Engineer: The target is bacterial N5-carboxyaminoimidazole ribonucleotide mutase.

Target sequence: MSEPTVGIIMGSDSDWPVMGEAAAALEEFDVPFEARVVSAHRMPHEMIEYGESAAARGIRVIIAGAGGAAHLPGMVASVTTLPVIGVPVPLKYLDGMDSLLSIVQMPAGVPVATVSIGGARNAGLLAVRMLASGDAELTEKMAKFQRELRDAARAKNDRLQRES

Starting nanobody, numbered sequentially along the chain: EVQLVESGGGVVQPGGSLRLSCAASGFNVGTSAVYWYRQAAGIERELIASILSDGDIDYVDSVKGRFTISRDNSENTMYLQMNSLRAEDTGLYYCAAMADTPGYTALLYWGQGTLVTVSS

A model of the two together, with the target as the first chain:
Amino acid sequence: MSEPTVGIIMGSDSDWPVMGEAAAALEEFDVPFEARVVSAHRMPHEMIEYGESAAARGIRVIIAGAGGAAHLPGMVASVTTLPVIGVPVPLKYLDGMDSLLSIVQMPAGVPVATVSIGGARNAGLLAVRMLASGDAELTEKMAKFQRELRDAARAKNDRLQRES
Amino acid sequence: EVQLVESGGGVVQPGGSLRLSCAASGFNVGTSAVYWYRQAAGIERELIASILSDGDIDYVDSVKGRFTISRDNSENTMYLQMNSLRAEDTGLYYCAAMADTPGYTALLYWGQGTLVTVSS
Repeated sequence: MSEPTVGIIMGSDSDWPVMGEAAAALEEFDVPFEARVVSAHRMPHEMIEYGESAAARGIRVIIAGAGGAAHLPGMVASVTTLPVIGVPVPLKYLDGMDSLLSIVQMPAGVPVATVSIGGARNAGLLAVRMLASGDAELTEKMAKFQRELRDAARAKNDRLQRES
Repeated sequence: EVQLVESGGGVVQPGGSLRLSCAASGFNVGTSAVYWYRQAAGIERELIASILSDGDIDYVDSVKGRFTISRDNSENTMYLQMNSLRAEDTGLYYCAAMADTPGYTALLYWGQGTLVTVSS
């Protein structure tokens, strides 16, 4: 079992369908991860312990998702030196605007790198990029991924030109 | 410790049925969120069915009406009943669960997968 380098945390198991897209992105790059439910409001001591211990456990990036009063990303960011990527999970009301504002509006000195509402895939891809800055093999995997995106876009444009 | 073991995969003709089992140990399946994933060759795993810890059940559109997720708390086992199977259902099927760990958090665990092949 590979030791995780990315920690995916969320406030409720109901967030996993969204947050699982980050896991899928990490799997595409063979980046080991763990996924854990850590409620900031109901388990504040466990949240603090997670943030304080993550680096010593080998975690290099934390991806934190929460909905509504989405305090988990900001609270874990206050107790770790690791980069924290925040995923606003949309809930029934406000279409995730409350989630987004709860995460992106962090005070000076406690940053969270916030992705779009429901943007867990890009959170995973951003974590890969953060890891890649010190990893030549992972950098090449990301470069290959980018080439594949470009080739797919060019193929779509080529089909459009031919169908006239 | 925590373990998830799938069984019940096999070869079946289109239109047929299979029942997958996922035996759990080290945690209580009845109070945990549980999931089934499938992975066709060459693509990433896809979440296809879930029971959340509050009992809410959900399915991806491509399996609604054909697949049923369930659990038997007395056997600590979850199931996926697959009916009206199609060729595109071929793949490796994984169970997963958010199982409680020390410190009152839940951690995602995966089974090893069981192969389902739908072919004539």

Analyst: The structures and binding effects are all computed, not measured, and may be mistaken.

Engineer: The first round combines A33N in the binder's CDR1 with Y104I and T105M in CDR3. What happens?

Analyst: The variant is a poorer predicted binder, so the start remains our reference. Originally, binder A33 rests against target D13, Y104 meets target E46, and T105 hydrogen-bonds to target R36. Methionine lacks the hydroxyl for such a bond, but the variant has no reliable pose, and no single mutation can be blamed.

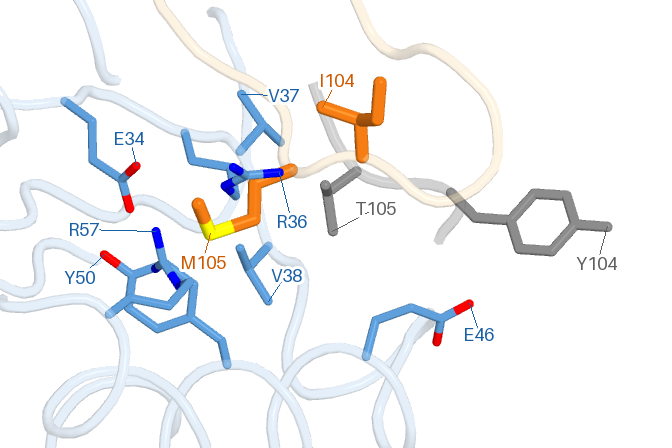
T105M and Y104I laid onto the earlier pose near target R36, V38 and E46, with old side chains gray, new ones orange and target residues blue. Each close-up shows one of several predicted models, with close polar atoms joined by dashes; a bond that most other predictions lack is treated as absent in the text.

Engineer: What about Y35F in CDR1, with A106P and L107V in CDR3?

Analyst: It is a comparable predicted binder, and the reference stays. Binder F35 still lies against target W16, P106 keeps the backbone hydrogen bond with target V37, and V107 still meets target R36. Those preserved contacts may explain the tolerance, although binder T105 loses its hold on target R36 and V38.

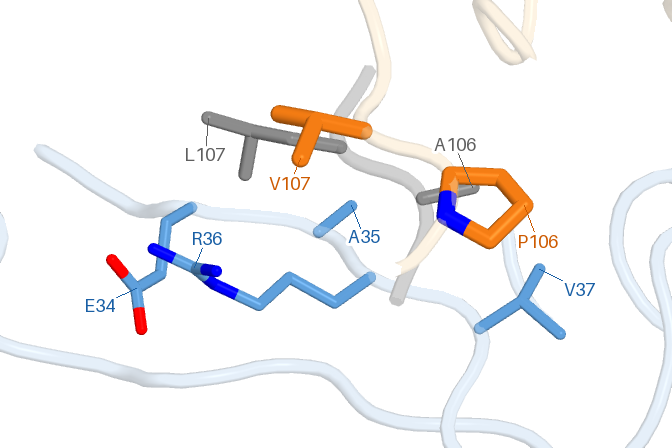
A106P and L107V beside target E34, A35, R36 and V37.

Engineer: And T105G alone?

Analyst: That gives a poorer predicted binder. Glycine removes a side chain that hydrogen-bonds to target R36 and touches target V38 and E46. This version of CDR3 may need that support, though the variant's placement is uncertain.

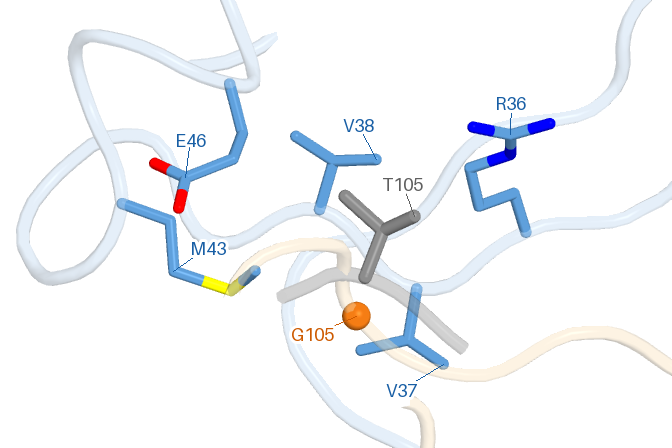
T105G near target R36, V38 and E46.

Engineer: Next comes L52F in CDR2, with G103D and Y104F in CDR3.

Analyst: This is a far better predicted binder and becomes the reference. Where leucine reaches only target S14, binder F52 spreads across D13, S14 and P17 on a target helix. Binder G103 only grazes target E46, whereas D103 forms a salt bridge with the positively charged target R36. Binder F104 keeps target E46 and adds M43. Broader packing and charge pairing both plausibly help, but their shares cannot be separated.

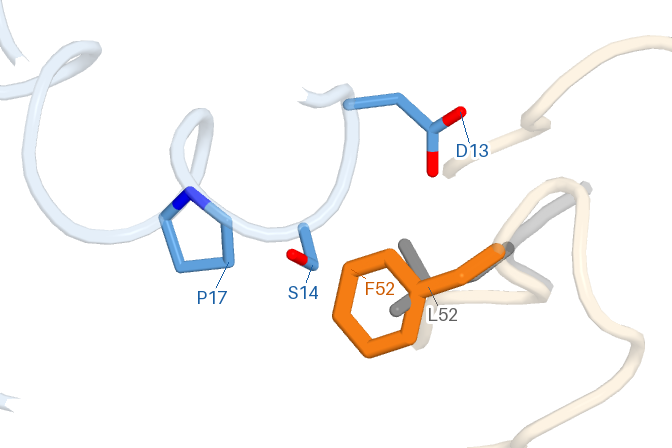
L52F against target D13, S14 and P17.

Engineer: From that reference, how do A33G, F52L and L107E fare?

Analyst: They make a much poorer predicted binder. Binder G33 scarcely reaches target D13, and L52 retreats to target S14 alone. Binder E107 gains a salt bridge with target R36 but sits near the like-charged target E34, while binder T105 loses its contacts with that arginine. Lost packing and repulsion could both contribute.

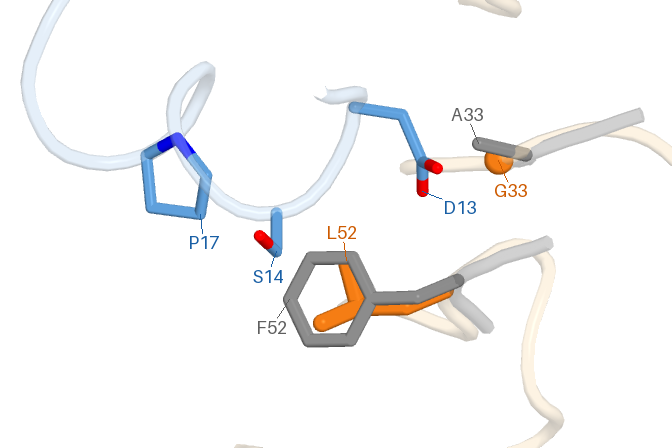
F52L and A33G beside target D13, S14 and P17.

Engineer: What does A33Y do by itself?

Analyst: The result is a far poorer predicted binder. The alanine's methyl group sits directly against target D13, so there is probably too little room for a tyrosine ring. No dependable pose is available to confirm that.

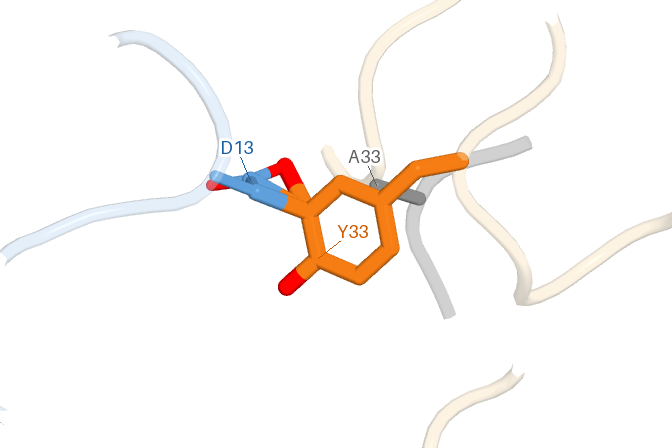
A33Y next to target D13.

Engineer: How about F52L, T105G and L107I together?

Analyst: That combination is a much poorer predicted binder and cannot be placed with confidence. It removes the binder's ring from the target helix and alters two side chains that touch target R36. With both patches changed, the cause stays open.

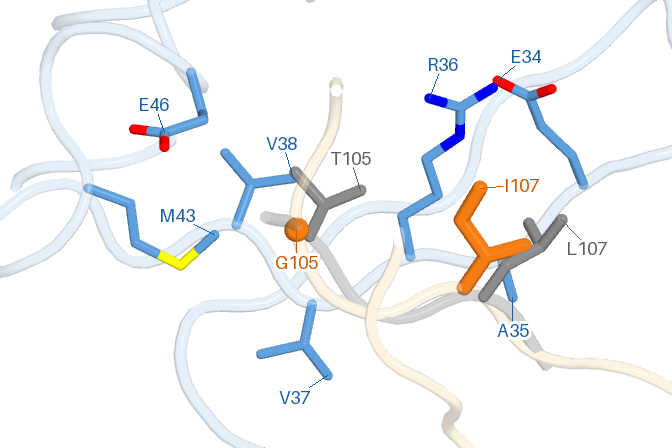
T105G and L107I near target E34, R36 and V38.

Engineer: Back in CDR1, what comes of Y35H?

Analyst: A far poorer predicted binder. In the reference, binder Y35 lies against target W16 and hydrogen-bonds to the backbone of target D13. Histidine is shorter and more polar, so it may be unable to do both jobs, though its pose is unresolved.

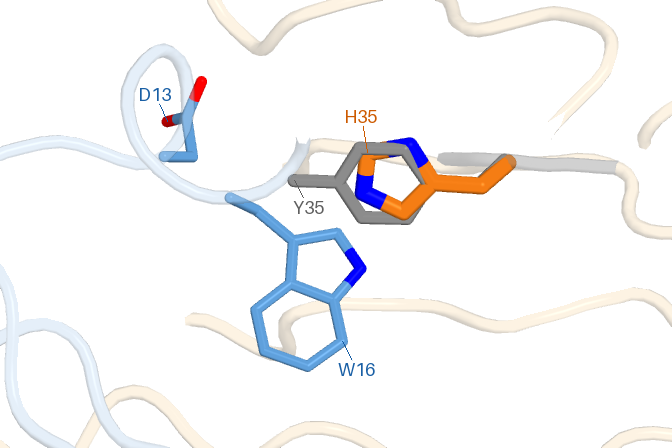
Y35H laid onto the earlier pose, with target D13 and W16.

Engineer: And Y35K?

Analyst: It too is a far poorer predicted binder, with no trustworthy pose. Lysine offers target W16 a flexible, charged chain in place of a flat ring. Since phenylalanine is tolerated in the second round, albeit with other mutations and an earlier reference, a largely nonpolar aromatic ring seems to be what matters.

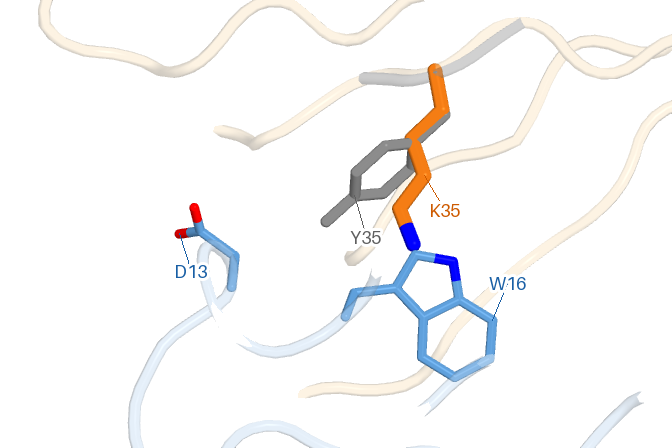
Y35K overlaid on the earlier pose beside target D13 and W16.

Engineer: What is the effect of F52M?

Analyst: Methionine makes it a much poorer predicted binder. It keeps target P17 but loses D13 and S14, and binder Y35 loses its hydrogen bond to the target backbone. Hydrophobicity alone appears insufficient here, and the breadth of the phenyl ring probably counts.

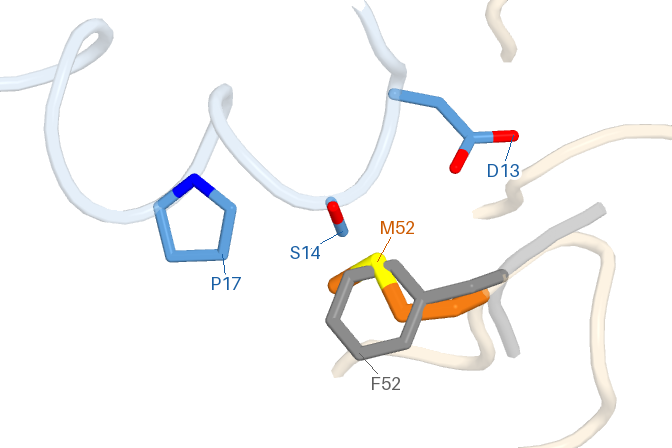
F52M with target D13, S14 and P17.

Engineer: The next round has F52W, plus M98V and D103E in CDR3.

Analyst: Together they yield a far poorer predicted binder whose placement is unclear. Tryptophan may crowd the target helix, valine may fall short of target M10, W16 and V37, which methionine touches, and the longer glutamate may shift the salt bridge to target R36. The round isolates none of these.

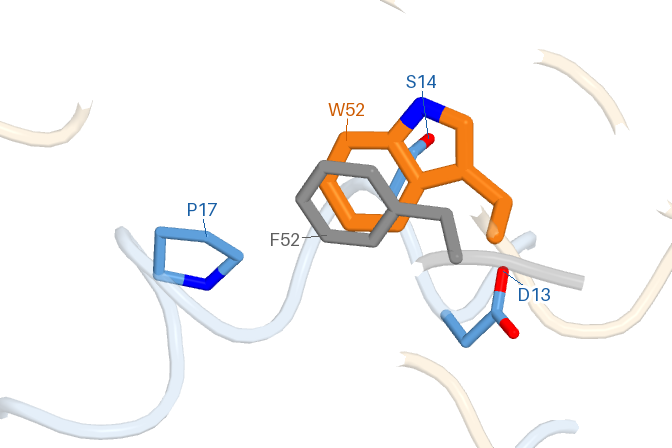
F52W near target D13, S14 and P17.

Engineer: What about M98H alone?

Analyst: It is a poorer predicted binder. Histidine touches the same target residues, M10, W16 and V37, yet binder Y35 loses its bond to target D13 and binder D103 its salt bridge. A rigid, polar ring may fit this nonpolar patch less well than pliable methionine, disturbing contacts elsewhere.

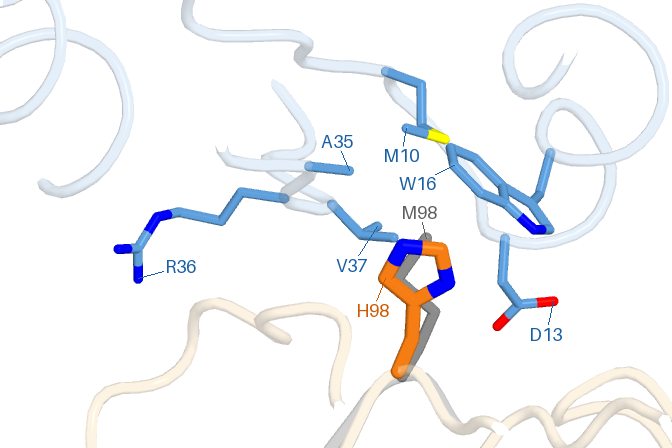
M98H among target M10, W16 and V37.

Engineer: T105G comes up again, alone on the current reference. How does it do?

Analyst: This time it is a better predicted binder, and it becomes the reference. Glycine gives up threonine's contacts with target R36 and V38 and only brushes the target. Binder T101 now hydrogen-bonds to that arginine, while binder F104 leaves target M43 and E46 to lie against the arginine and bond to it through the backbone. Glycine probably lets the loop rearrange. The same mutation hurts the starting design, so its benefit appears to depend on one or more of binder F52, D103 and F104.

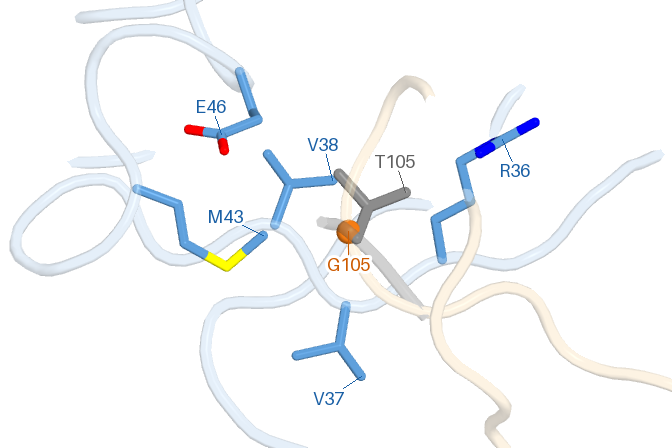
T105G with target R36, V37, V38, M43 and E46.

Engineer: From there, what do F52Y, D103Y and G105K give?

Analyst: A much poorer predicted binder, lacking a reliable pose. The mutations add a hydroxyl by the target helix, remove the charge paired with target R36, and put a long side chain where the loop may need glycine. Any of them could be responsible.

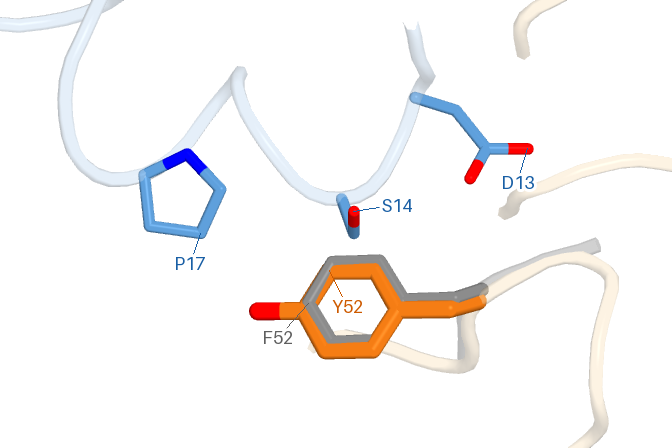
F52Y beside target D13, S14 and P17.

Engineer: And F104Y?

Analyst: Tyrosine makes it a poorer predicted binder. It retains phenylalanine's packing against target R36, E49, Y50 and R57 and the backbone bond to R36, and even adds a hydrogen bond to target S53. The contacts do not explain this result.

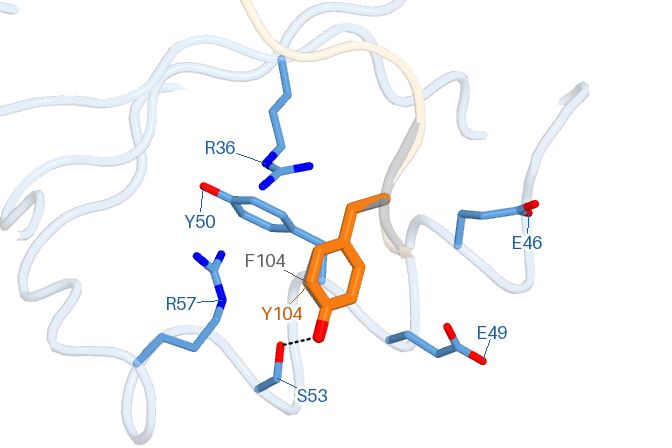
F104Y among target R36, E49, Y50, S53 and R57.

Engineer: What happens with A33H, F52H and A106V?

Analyst: That variant is a far poorer predicted binder, and its position on the target is uncertain. Histidines replace the small alanine against target D13 and the nonpolar ring on the same helix, while valine adds bulk where the binder's backbone pairs with target V37. The histidines echo earlier losses at those positions, but individual effects are unknown.

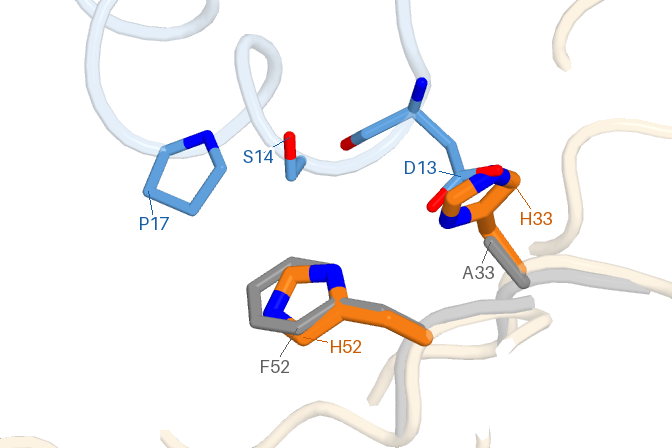
F52H and A33H laid onto the earlier pose near target D13, S14 and P17.

Engineer: Which design ranks highest overall?

Analyst: The one carrying L52F, G103D, Y104F and T105G. It is a far better predicted binder than the start, with moderate confidence in its modelled interface.

Its sequence is: EVQLVESGGGVVQPGGSLRLSCAASGFNVGTSAVYWYRQAAGIERELIASIFSDGDIDYVDSVKGRFTISRDNSENTMYLQMNSLRAEDTGLYYCAAMADTPDFGALLYWGQGTLVTVSS

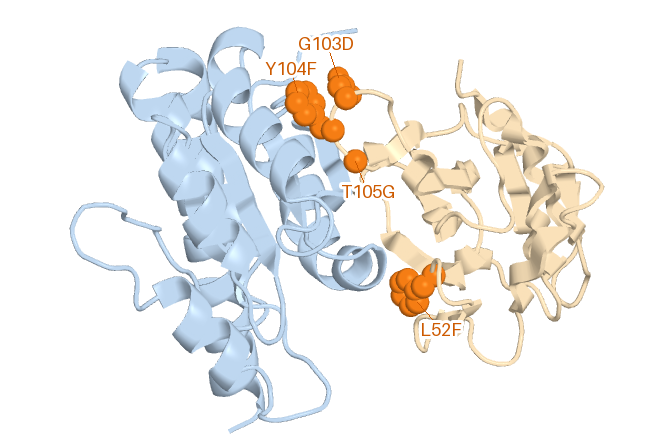
The whole final complex, with the target pale blue, the binder pale orange and side chains that differ from the start as orange spheres.

Engineer: So what does this target want from a binder?

Analyst: Along the target helix bearing D13, S14, W16 and P17, the predictions favor a small alanine at binder position 33, tyrosine or possibly phenylalanine at 35, and phenylalanine at 52. Methionine at 98 suits the nonpolar patch of target M10, W16 and V37.

Around target R36, they favor aspartate at binder position 103, phenylalanine at 104 and, in that setting, glycine at 105. Binder T101 and L107 also meet the arginine, while binder A106 and L108 pair backbones with the target strand at V37 and A35. Binder Y37, R45 and S53 make polar contacts with target W16, E27 and D13 respectively, though no round tests them.

The predictions argue against bulk at binder position 33, histidine or lysine at 35, methionine and probably leucine at 52, histidine at 98, and an added hydroxyl at 104.